# Minibinder mutants against a Candidatus Pacearchaeota protein

The target is the type I restriction enzyme R protein N-terminal domain-containing protein from Candidatus Pacearchaeota.

Target sequence: MDKEIAKSEVEKIVKKFQSYPKEKLDSMPEEDIKFQFIEPLLEALGWKREEISKEYRVLKGRADYLIKIGNQNKLVVEAKKTNVRLEEKEGKQAVSYAHHKNIKFSVLTNFKQIRVYHALSNIKNIDKNLLKDDKGYCG

Starting binder sequence: MSPFRFLVEVAIDNPEESRRGLREFEKYLESVEREFERGGPGEEPIERRERRLVFLVPLYTVFEVYADIR

Co-folded model of the target and the binder:
């Protein structure tokens, strides 16, 4: 992936987001946030369309997007509306699906915020001293 | 249940927090690579390289943009 091209594309999406009035952003349903901002963000990062699987908008307990590389699920992306502040509770939801699918990374975003989690499935590499308070998560 | 490690948060309306998130992500990448090299079985160098190149580097790129927002 060309980093400068990706950076330029992400900057365009951020400028679009910043151009919207707060009232418009607050009124947009999650599906609009996904379509207008989150999906373009994923594509701008250089993941091919076939690497981005849209799993569900109607089923609870499943991720919004799965990033597949070599037919393996590598990253889960969970999306929320922009007026939902992303905190520990939302983080627990985001990592639960990744854990059940043995996927090591989970991204939680409403485009305004991006939170990233790493699920350590190898017990040897898990150390409770690496856990943080409200920014660290142990599921 | 496997624990999860919270890596980082960035926010469009908080460039200082985003800059901190970028610095924390860099430290995390170093930590993960050290733990893998010290004998975390089950991850081969190809898988670590693929993980770093395919989504860790793109995530870093996003964090750089959020950290530079004016």
């Amino acid at each position: 992936m060309d980093k400068e091209i990706a950076k330029s594309e992400v900057e365009k999406i951020v400028k679009k987001f910043q151009s919207y009035p707060k009232e418009k952003l607050d009124s947009m349903p999650e599906e609009d946030i996904k379509f207008q901002f989150i999906e373009p963000l994923l594509e701008a990062l250089g993941w091919k369309r076939e690497e981005i699987s849209k799993e569900y908008r109607v089923l609870k307990g499943r991720a919004d997007y799965l990033i597949k590389i070599g037919n393996q699920n590598k990253l889960v992306v969970e999306a929320k509306k922009t007026n939902v502040r992303l905190e520990e509770k939302e983080g627990k939801q985001a990592v639960s699906y990744a854990h059940h699918k043995n996927i090591k990374f989970s991204v939680l975003t409403n485009f305004k915020q991006i939170r990233v989690y790493h699920a350590l499935s190898n017990i040897k590499n898990i150390d409770k001293n690496l856990l943080k308070d409200d920014k660290g998560y142990c599921g | 249940m496997s624990p999860f490690r919270f890596l980082v948060e960035v926010a469009i309306d908080n460039p200082e927090e985003s800059r901190r998130g970028l610095r924390e992500f860099e430290k995390y990448l170093e930590s993960v690579e050290r733990e893998f090299e010290r004998g975390g079985p089950g991850e081969e160098p190809i898988e670590r390289r693929e993980r770093r190149l395919v989504f860790l580097v793109p995530l870093y790129t996003v964090f750089e943009v959020y950290a530079d927002i004016r």

Every structure here, and every judgment of whether binding rises, falls or holds, is computed rather than measured.

## D13N/L59F/I69F

What is the verdict on D13N/L59F/I69F: tighter, looser or the same binding?

Far looser, in the prediction, so the starting design stays. In it, Leu59 in the binder's second helix rests on target Val107, Ile69 in the tail rests on target Val14, and loop residue Asp13 only grazes the target. The mutant has no reliable pose. The phenylalanines may be too bulky, but no single replacement can be blamed.

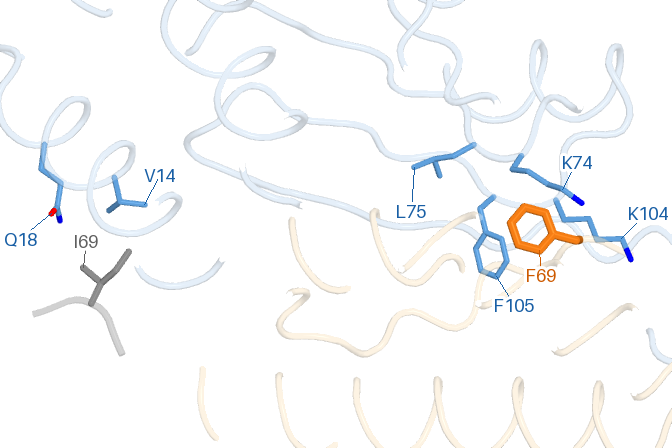
I69F near target Val14 and Gln18, overlaid on the earlier pose, with the old side chain gray, the new one orange and target residues blue. Each close-up shows one of several predicted models, with close polar atoms joined by dashes; the text goes by what most predictions agree on, which may be fewer bonds.

## A11K/E35R/F55I

Does the A11K/E35R/F55I mutant bind more tightly than the best design so far?

Yes, it is predicted to, and all three replacements carry forward. In the second helix, Ile55 keeps Phe55's contact with target Leu75 and trades target Phe105 for Trp47 and Lys74, perhaps because a compact hydrophobic group fits better. On the binder's strand, Lys11 lies against target Gln113, which alanine hardly reached. Arg35, in the first helix, makes no lasting contact.

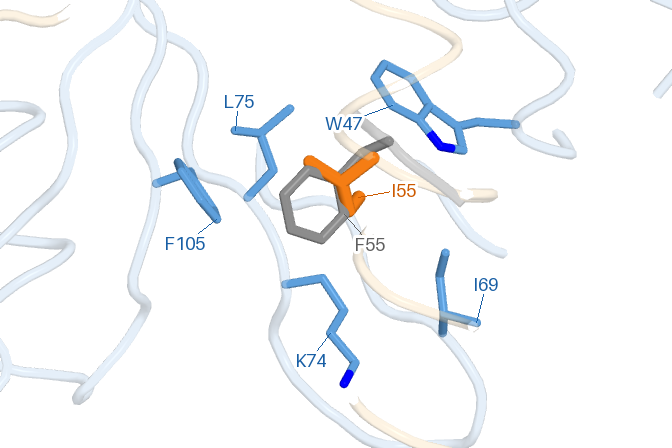
F55I among target Trp47, Lys74, Leu75 and Phe105.

## R5K/L7A/E64D

What does R5K/L7A/E64D do to binding?

It leaves predicted binding about unchanged and is not kept. Strand positions 5 and 7 retain their backbone hydrogen bonds to target His118 and Val116. Ala7 gives up leucine's packing on those residues, while Lys5 touches target Leu120 and binder Tyr28 gains contact with His118, possibly compensating. Helical Asp64 loses glutamate's salt bridge to target Lys3 and sits against target Lys7.

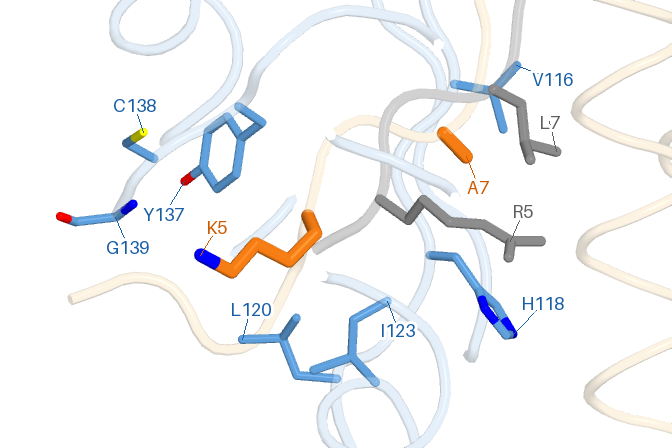
R5K and L7A beside target Val116, His118 and Leu120.

## F6V/Y28L/T61E

Could you say whether the binder attaches better after F6V/Y28L/T61E?

No, it is expected to attach far less well, and the mutant is dropped. Binder Phe6 lay across target Arg115 and Tyr117, Tyr28 in the first helix met target Phe105, and Thr61 in the second met target Lys7. No dependable pose emerges, though shrinking both aromatic side chains plausibly removes useful packing.

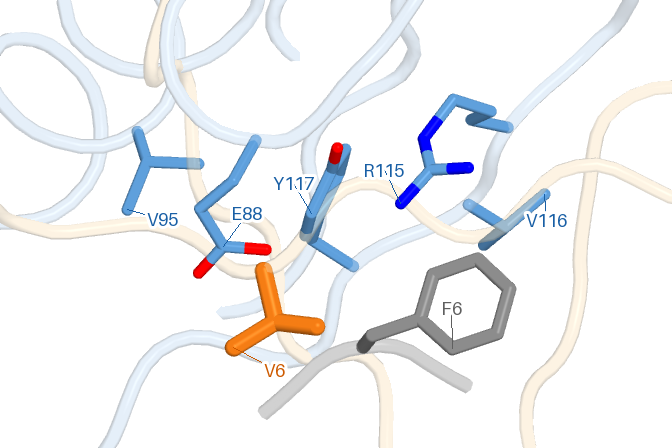
F6V near target Arg115 and Tyr117, overlaid on the earlier pose.

## L56Y/E64A/I69K

Were the binder to carry L56Y/E64A/I69K, how would it fare?

Far worse than the best design so far, by prediction, so it is set aside. The binder shifts: position 56 moves from target Phe105 to Lys3, Ala64 cannot form the salt bridge to that lysine, and Lys69 loses isoleucine's hold on target Val14. Binder Arg5 also loses its backbone bond to target His118, suggesting that the strand pairing is disturbed.

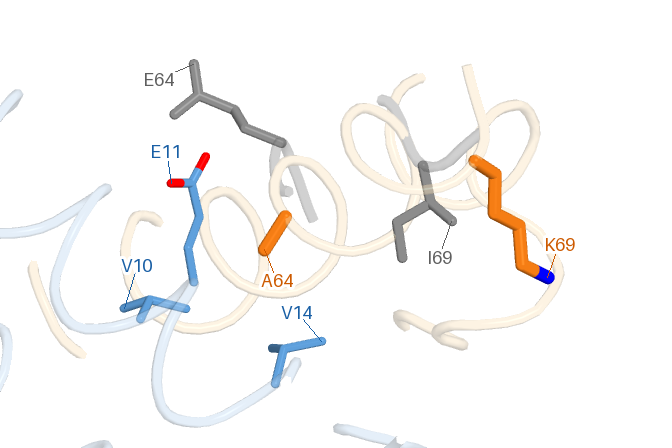
E64A and I69K near target Val10, Glu11 and Val14, with the old binder overlaid on the new pose.

## V8M/Y28S/E64Y

Is binding tighter, looser or the same with V8M/Y28S/E64Y?

It is modelled as much looser, with no trustworthy pose, and nothing is kept. Binder Val8 both hydrogen-bonded to and packed against target Val116, and methionine is generally less suited to strands than valine. Ser28 lacks the ring that met target Phe105, and Tyr64 lacks the charge that paired with target Lys3. Any of these could matter.

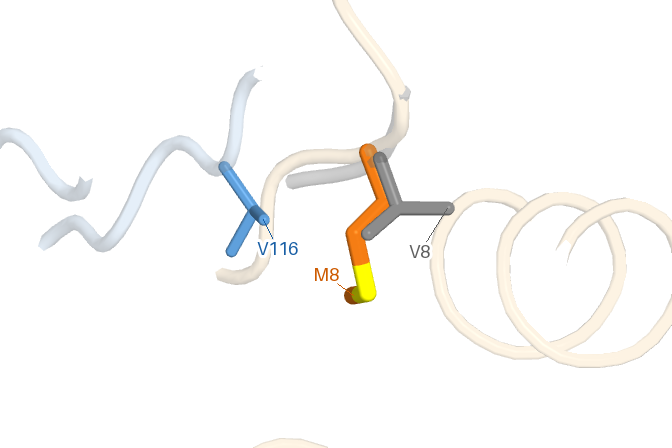
V8M beside target Val116.

## E9Y/E64Q

Does the E9Y/E64Q mutant grip the target more tightly than the best design so far?

No, the predicted grip is far weaker, and the mutant is discarded. On the binder's strand, Glu9 formed a salt bridge with target Arg115 and a hydrogen bond with Gln113, while Glu64 paired with target Lys3. Neutralizing both may explain why no convincing pose is found.

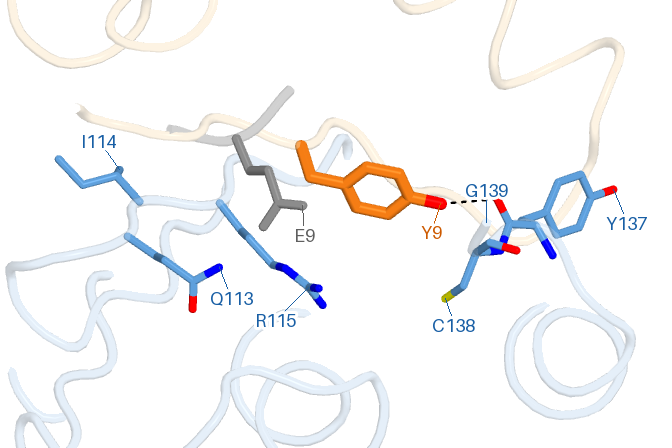
E9Y beside target Gln113, Ile114 and Arg115.

## P3I/Y28V/I55Y

How does P3I/Y28V/I55Y affect binding?

It severely impairs predicted binding and goes no further. Pro3, just before the binder's strand, touched target Ile126, and Tyr28 touched target Phe105. Tyr55 brings a large ring with a hydroxyl to where isoleucine nestled among target Trp47, Lys74 and Leu75. Without a credible pose, the cause remains open.

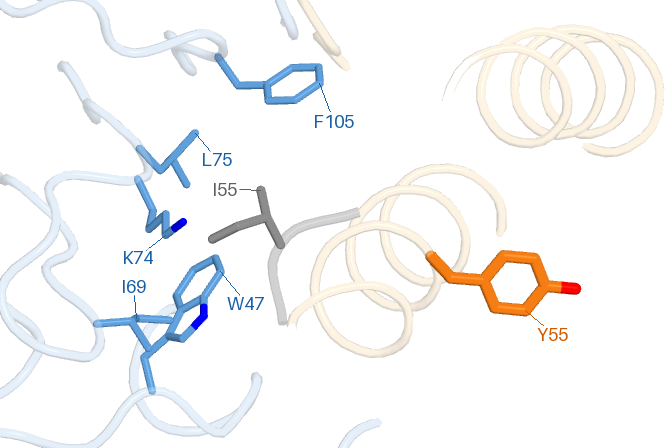
I55Y among target Trp47, Lys74 and Leu75, overlaid on the earlier pose.

## P3W/F6Q/L56I

After P3W/F6Q/L56I, does the binder attach better than before?

No, computed attachment is far poorer, so these replacements are left behind. In a shifted pose, binder Trp3 lies on target Val95, Ser96 and His99 instead of Ile126. Polar Gln6 only brushes target Tyr117, where phenylalanine packed, and Ile56 loses leucine's contact with target Phe105. The tryptophan's new contacts apparently cannot make up the difference.

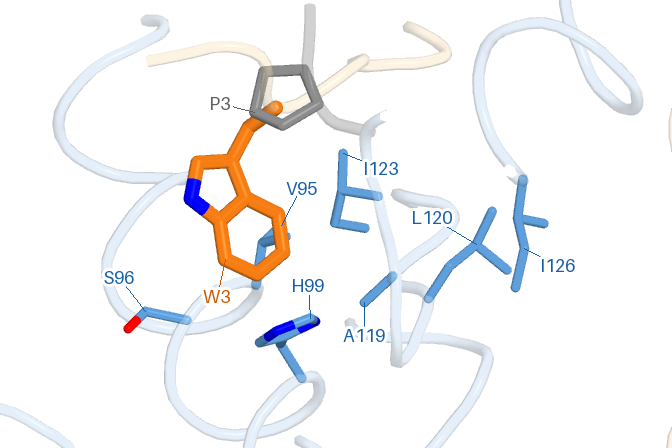
P3W near target Val95, Ser96, His99 and Ile126.

## K11T/L59Y/V65H

How would a binder with K11T/L59Y/V65H compare with the best design so far?

It is expected to do far worse and is not adopted. Binder Thr11 still touches target Gln113, but the pose shifts. Tyr59 meets target Ile114 and Val116 instead of Val107, and His65 loses valine's contact with target Val10. Larger, more polar side chains may keep the second helix from seating on this hydrophobic surface.

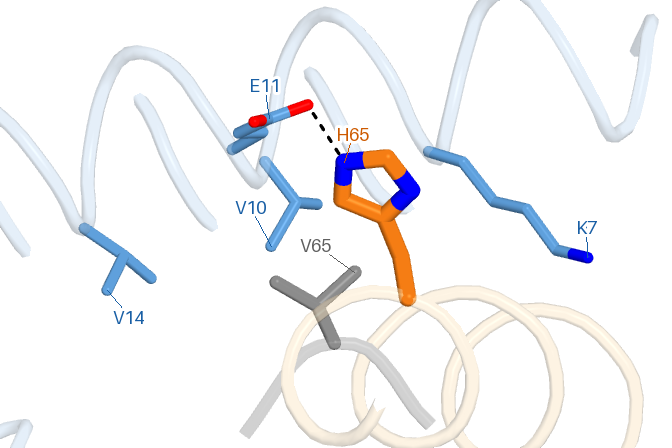
V65H near target Lys7, Val10 and Glu11.

## V10A/P58R

Does V10A/P58R make binding tighter, looser or no different?

Tighter, the prediction says, and both replacements join the best design so far. Like proline, binder Arg58 packs on target Leu45 and Trp47, but it also reaches Met1 and Gly46 and hydrogen-bonds to the Leu45 backbone. Removing proline may steady the second helix too. Binder Ala10 keeps its backbone bond to target Ile114 while giving up valine's packing. Their separate contributions are unknown.

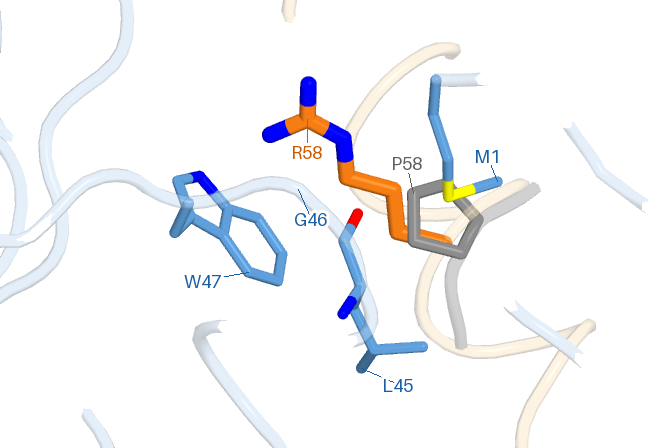
P58R against target Met1, Leu45, Gly46 and Trp47.

## F6L/I55V/I69Q

Does the F6L/I55V/I69Q mutant hold the target more tightly than the best design so far?

Yes, the modelled hold is tighter, and all three replacements are kept. Binder Leu6 preserves the packing on target Arg115 and Tyr117, so a ring seems unnecessary there. The smaller Val55 stays on target Lys74 and Leu75 but releases target Ile69 and Phe105. In the binder's tail, Gln69 exchanges contact with target Val14 for a hydrogen bond to Gln18, a plausible source of the gain.

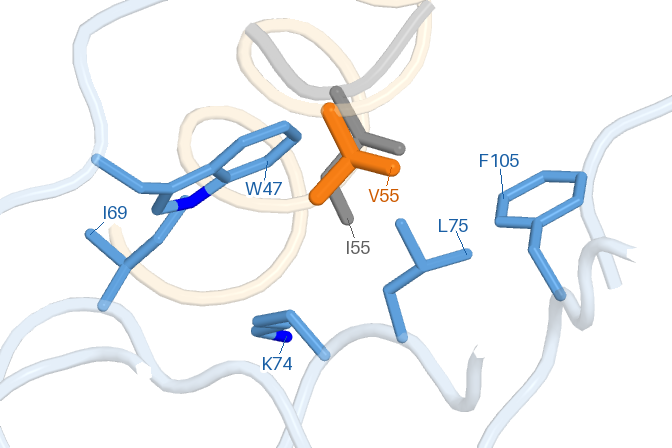
I55V among target Ile69, Lys74, Leu75 and Phe105.

## R5Y/A10I/R51M

What happens to binding with R5Y/A10I/R51M?

Predicted binding falls sharply, and the mutant is passed over. Binder Tyr5 adds contacts with target Leu131 and Gly136, Ile10 keeps the backbone bond to target Ile114, and helical Met51 loses target Gln72. Elsewhere, binder Ile12 leaves target Phe17 and Phe111, and Tyr28 leaves Phe105. Extra bulk at position 10 may displace the neighboring loop.

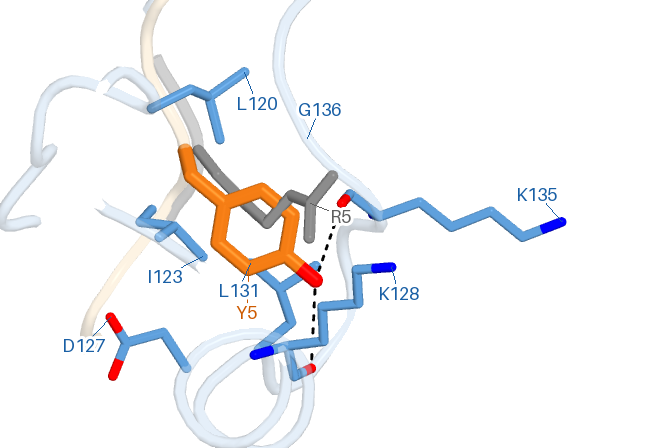
R5Y near target Leu120, Leu131 and Gly136.

## R51F/E64R

Can you say whether R51F/E64R helps the binder attach?

No, it is predicted to attach less well and is not retained. Binder Phe51 touches the same target residues as arginine did: Ile69, Gln72 and Lys74. Arg64 swaps the salt bridge with target Lys3 for one with Glu4, but sits close to target Lys7. Binder Asp68 also nears target Glu11, so repulsion between like charges may contribute.

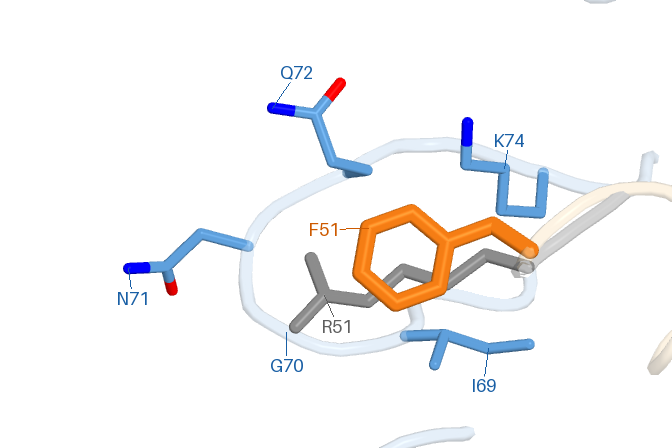
R51F beside target Ile69, Gln72 and Lys74.

## A10G/R35K/R48K

If the binder carried A10G/R35K/R48K, how would it do?

Worse than the best design so far, according to the prediction, so it is dropped. Binder Gly10 keeps the backbone bond to target Ile114, but its flexibility may loosen the strand. In the second helix, Lys48 only skims the target, losing Arg48's hydrogen bond with target Lys74. Position 35 still has no stable contact.

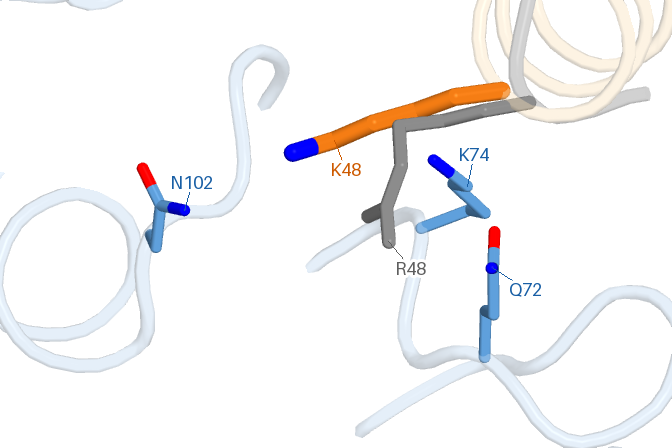
R48K near target Gln72 and Lys74.

## L7M/V32S

What is the call on L7M/V32S: tighter, looser or the same?

About the same, as computed, and the best design so far stands. Binder Met7 reproduces leucine's backbone bond to target Val116 and its packing on Val116 and His118, as suits a similarly sized hydrophobic residue. Position 32, in the first helix, has no consistent target contact either way.

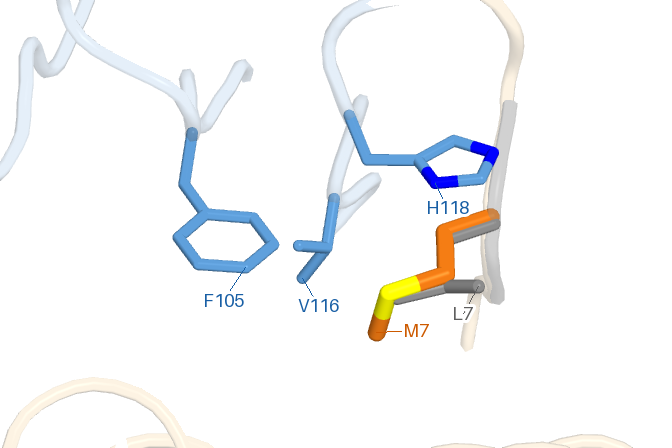
L7M beside target Phe105, Val116 and His118.

## E9S/K11A/R35L

Is the E9S/K11A/R35L mutant a tighter binder than the best design so far?

No, it is predicted to be far weaker, lacks a reliable pose and is discarded. Binder Ser9 cannot form glutamate's salt bridge with target Arg115, and Ala11 removes the lysine that lay on target Gln113. The starting design docked with Ala11, and Arg35 made no lasting contact, so losing Glu9 is the likeliest cause.

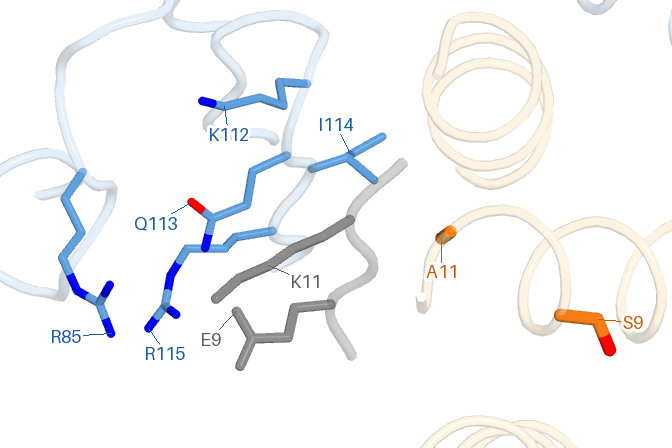
E9S and K11A near target Gln113 and Arg115, overlaid on the earlier pose.

## F4L/V55F/L59N

What effect does F4L/V55F/L59N have on binding?

It greatly weakens predicted binding and is not kept. The binder docks differently. Leu4, on its strand, loses phenylalanine's contacts with target Ala98, His99, Phe105, His118 and Ala119. Phe55 moves to target Ala6 and Leu45, and polar Asn59 abandons the patch of target Leu75, Val107 and Val116. Weakening hydrophobic anchors on both strand and helix probably undoes the original fit.

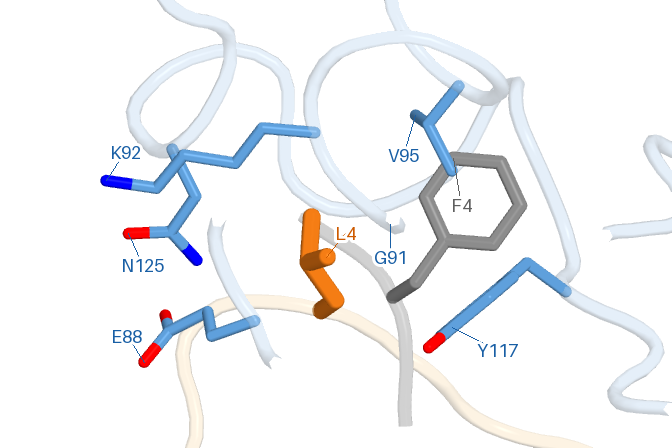
F4L near target Glu88, Lys92, Val95 and Tyr117, with the old binder overlaid on the new pose.

## The best design overall

The best design comes from the F6L/I55V/I69Q mutant and differs from the start by F6L/V10A/A11K/E35R/F55V/P58R/I69Q. It has a confidently modelled interface and is predicted to bind far better than the starting design.

Final sequence: MSPFRLLVEAKIDNPEESRRGLREFEKYLESVERRFERGGPGEEPIERRERRLVVLVRLYTVFEVYADQR

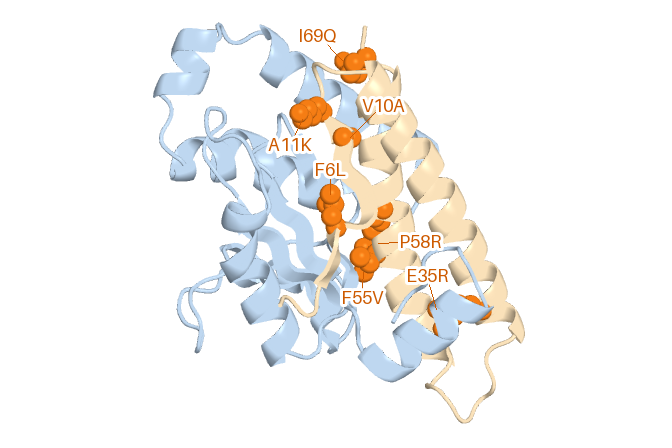
The whole final complex, with the target pale blue, the binder pale orange and side chains that differ from the start as orange spheres.

## What this target wants from a binder

The predictions favor a binder strand that pairs through its backbone with the target between Lys112 and Leu120, backed by a helix covering the adjacent hydrophobic surface. Because replacements came in groups, each preference is an inference.

Along the binder's strand and following loop, they favor phenylalanine at 4, a large hydrophobic residue at 6, valine at 8, glutamate at 9 facing target Arg115, alanine at 10 and isoleucine at 12. Position 7 tolerates alanine or methionine. In the first helix, every mutant that replaces Tyr28 fares far worse.

In the second helix, the predictions favor a compact hydrophobic residue at 55, leucine at 56 and 59, valine at 65, arginine at 48, 51 and 58, and an acid at 64 near target Lys3 and Lys7. In the tail, glutamine at 69 can reach target Gln18.

The changes to avoid, on these predictions, are aromatic or polar residues at 59, glycine or isoleucine at 10, and loss of the negative charge at 9 or 64.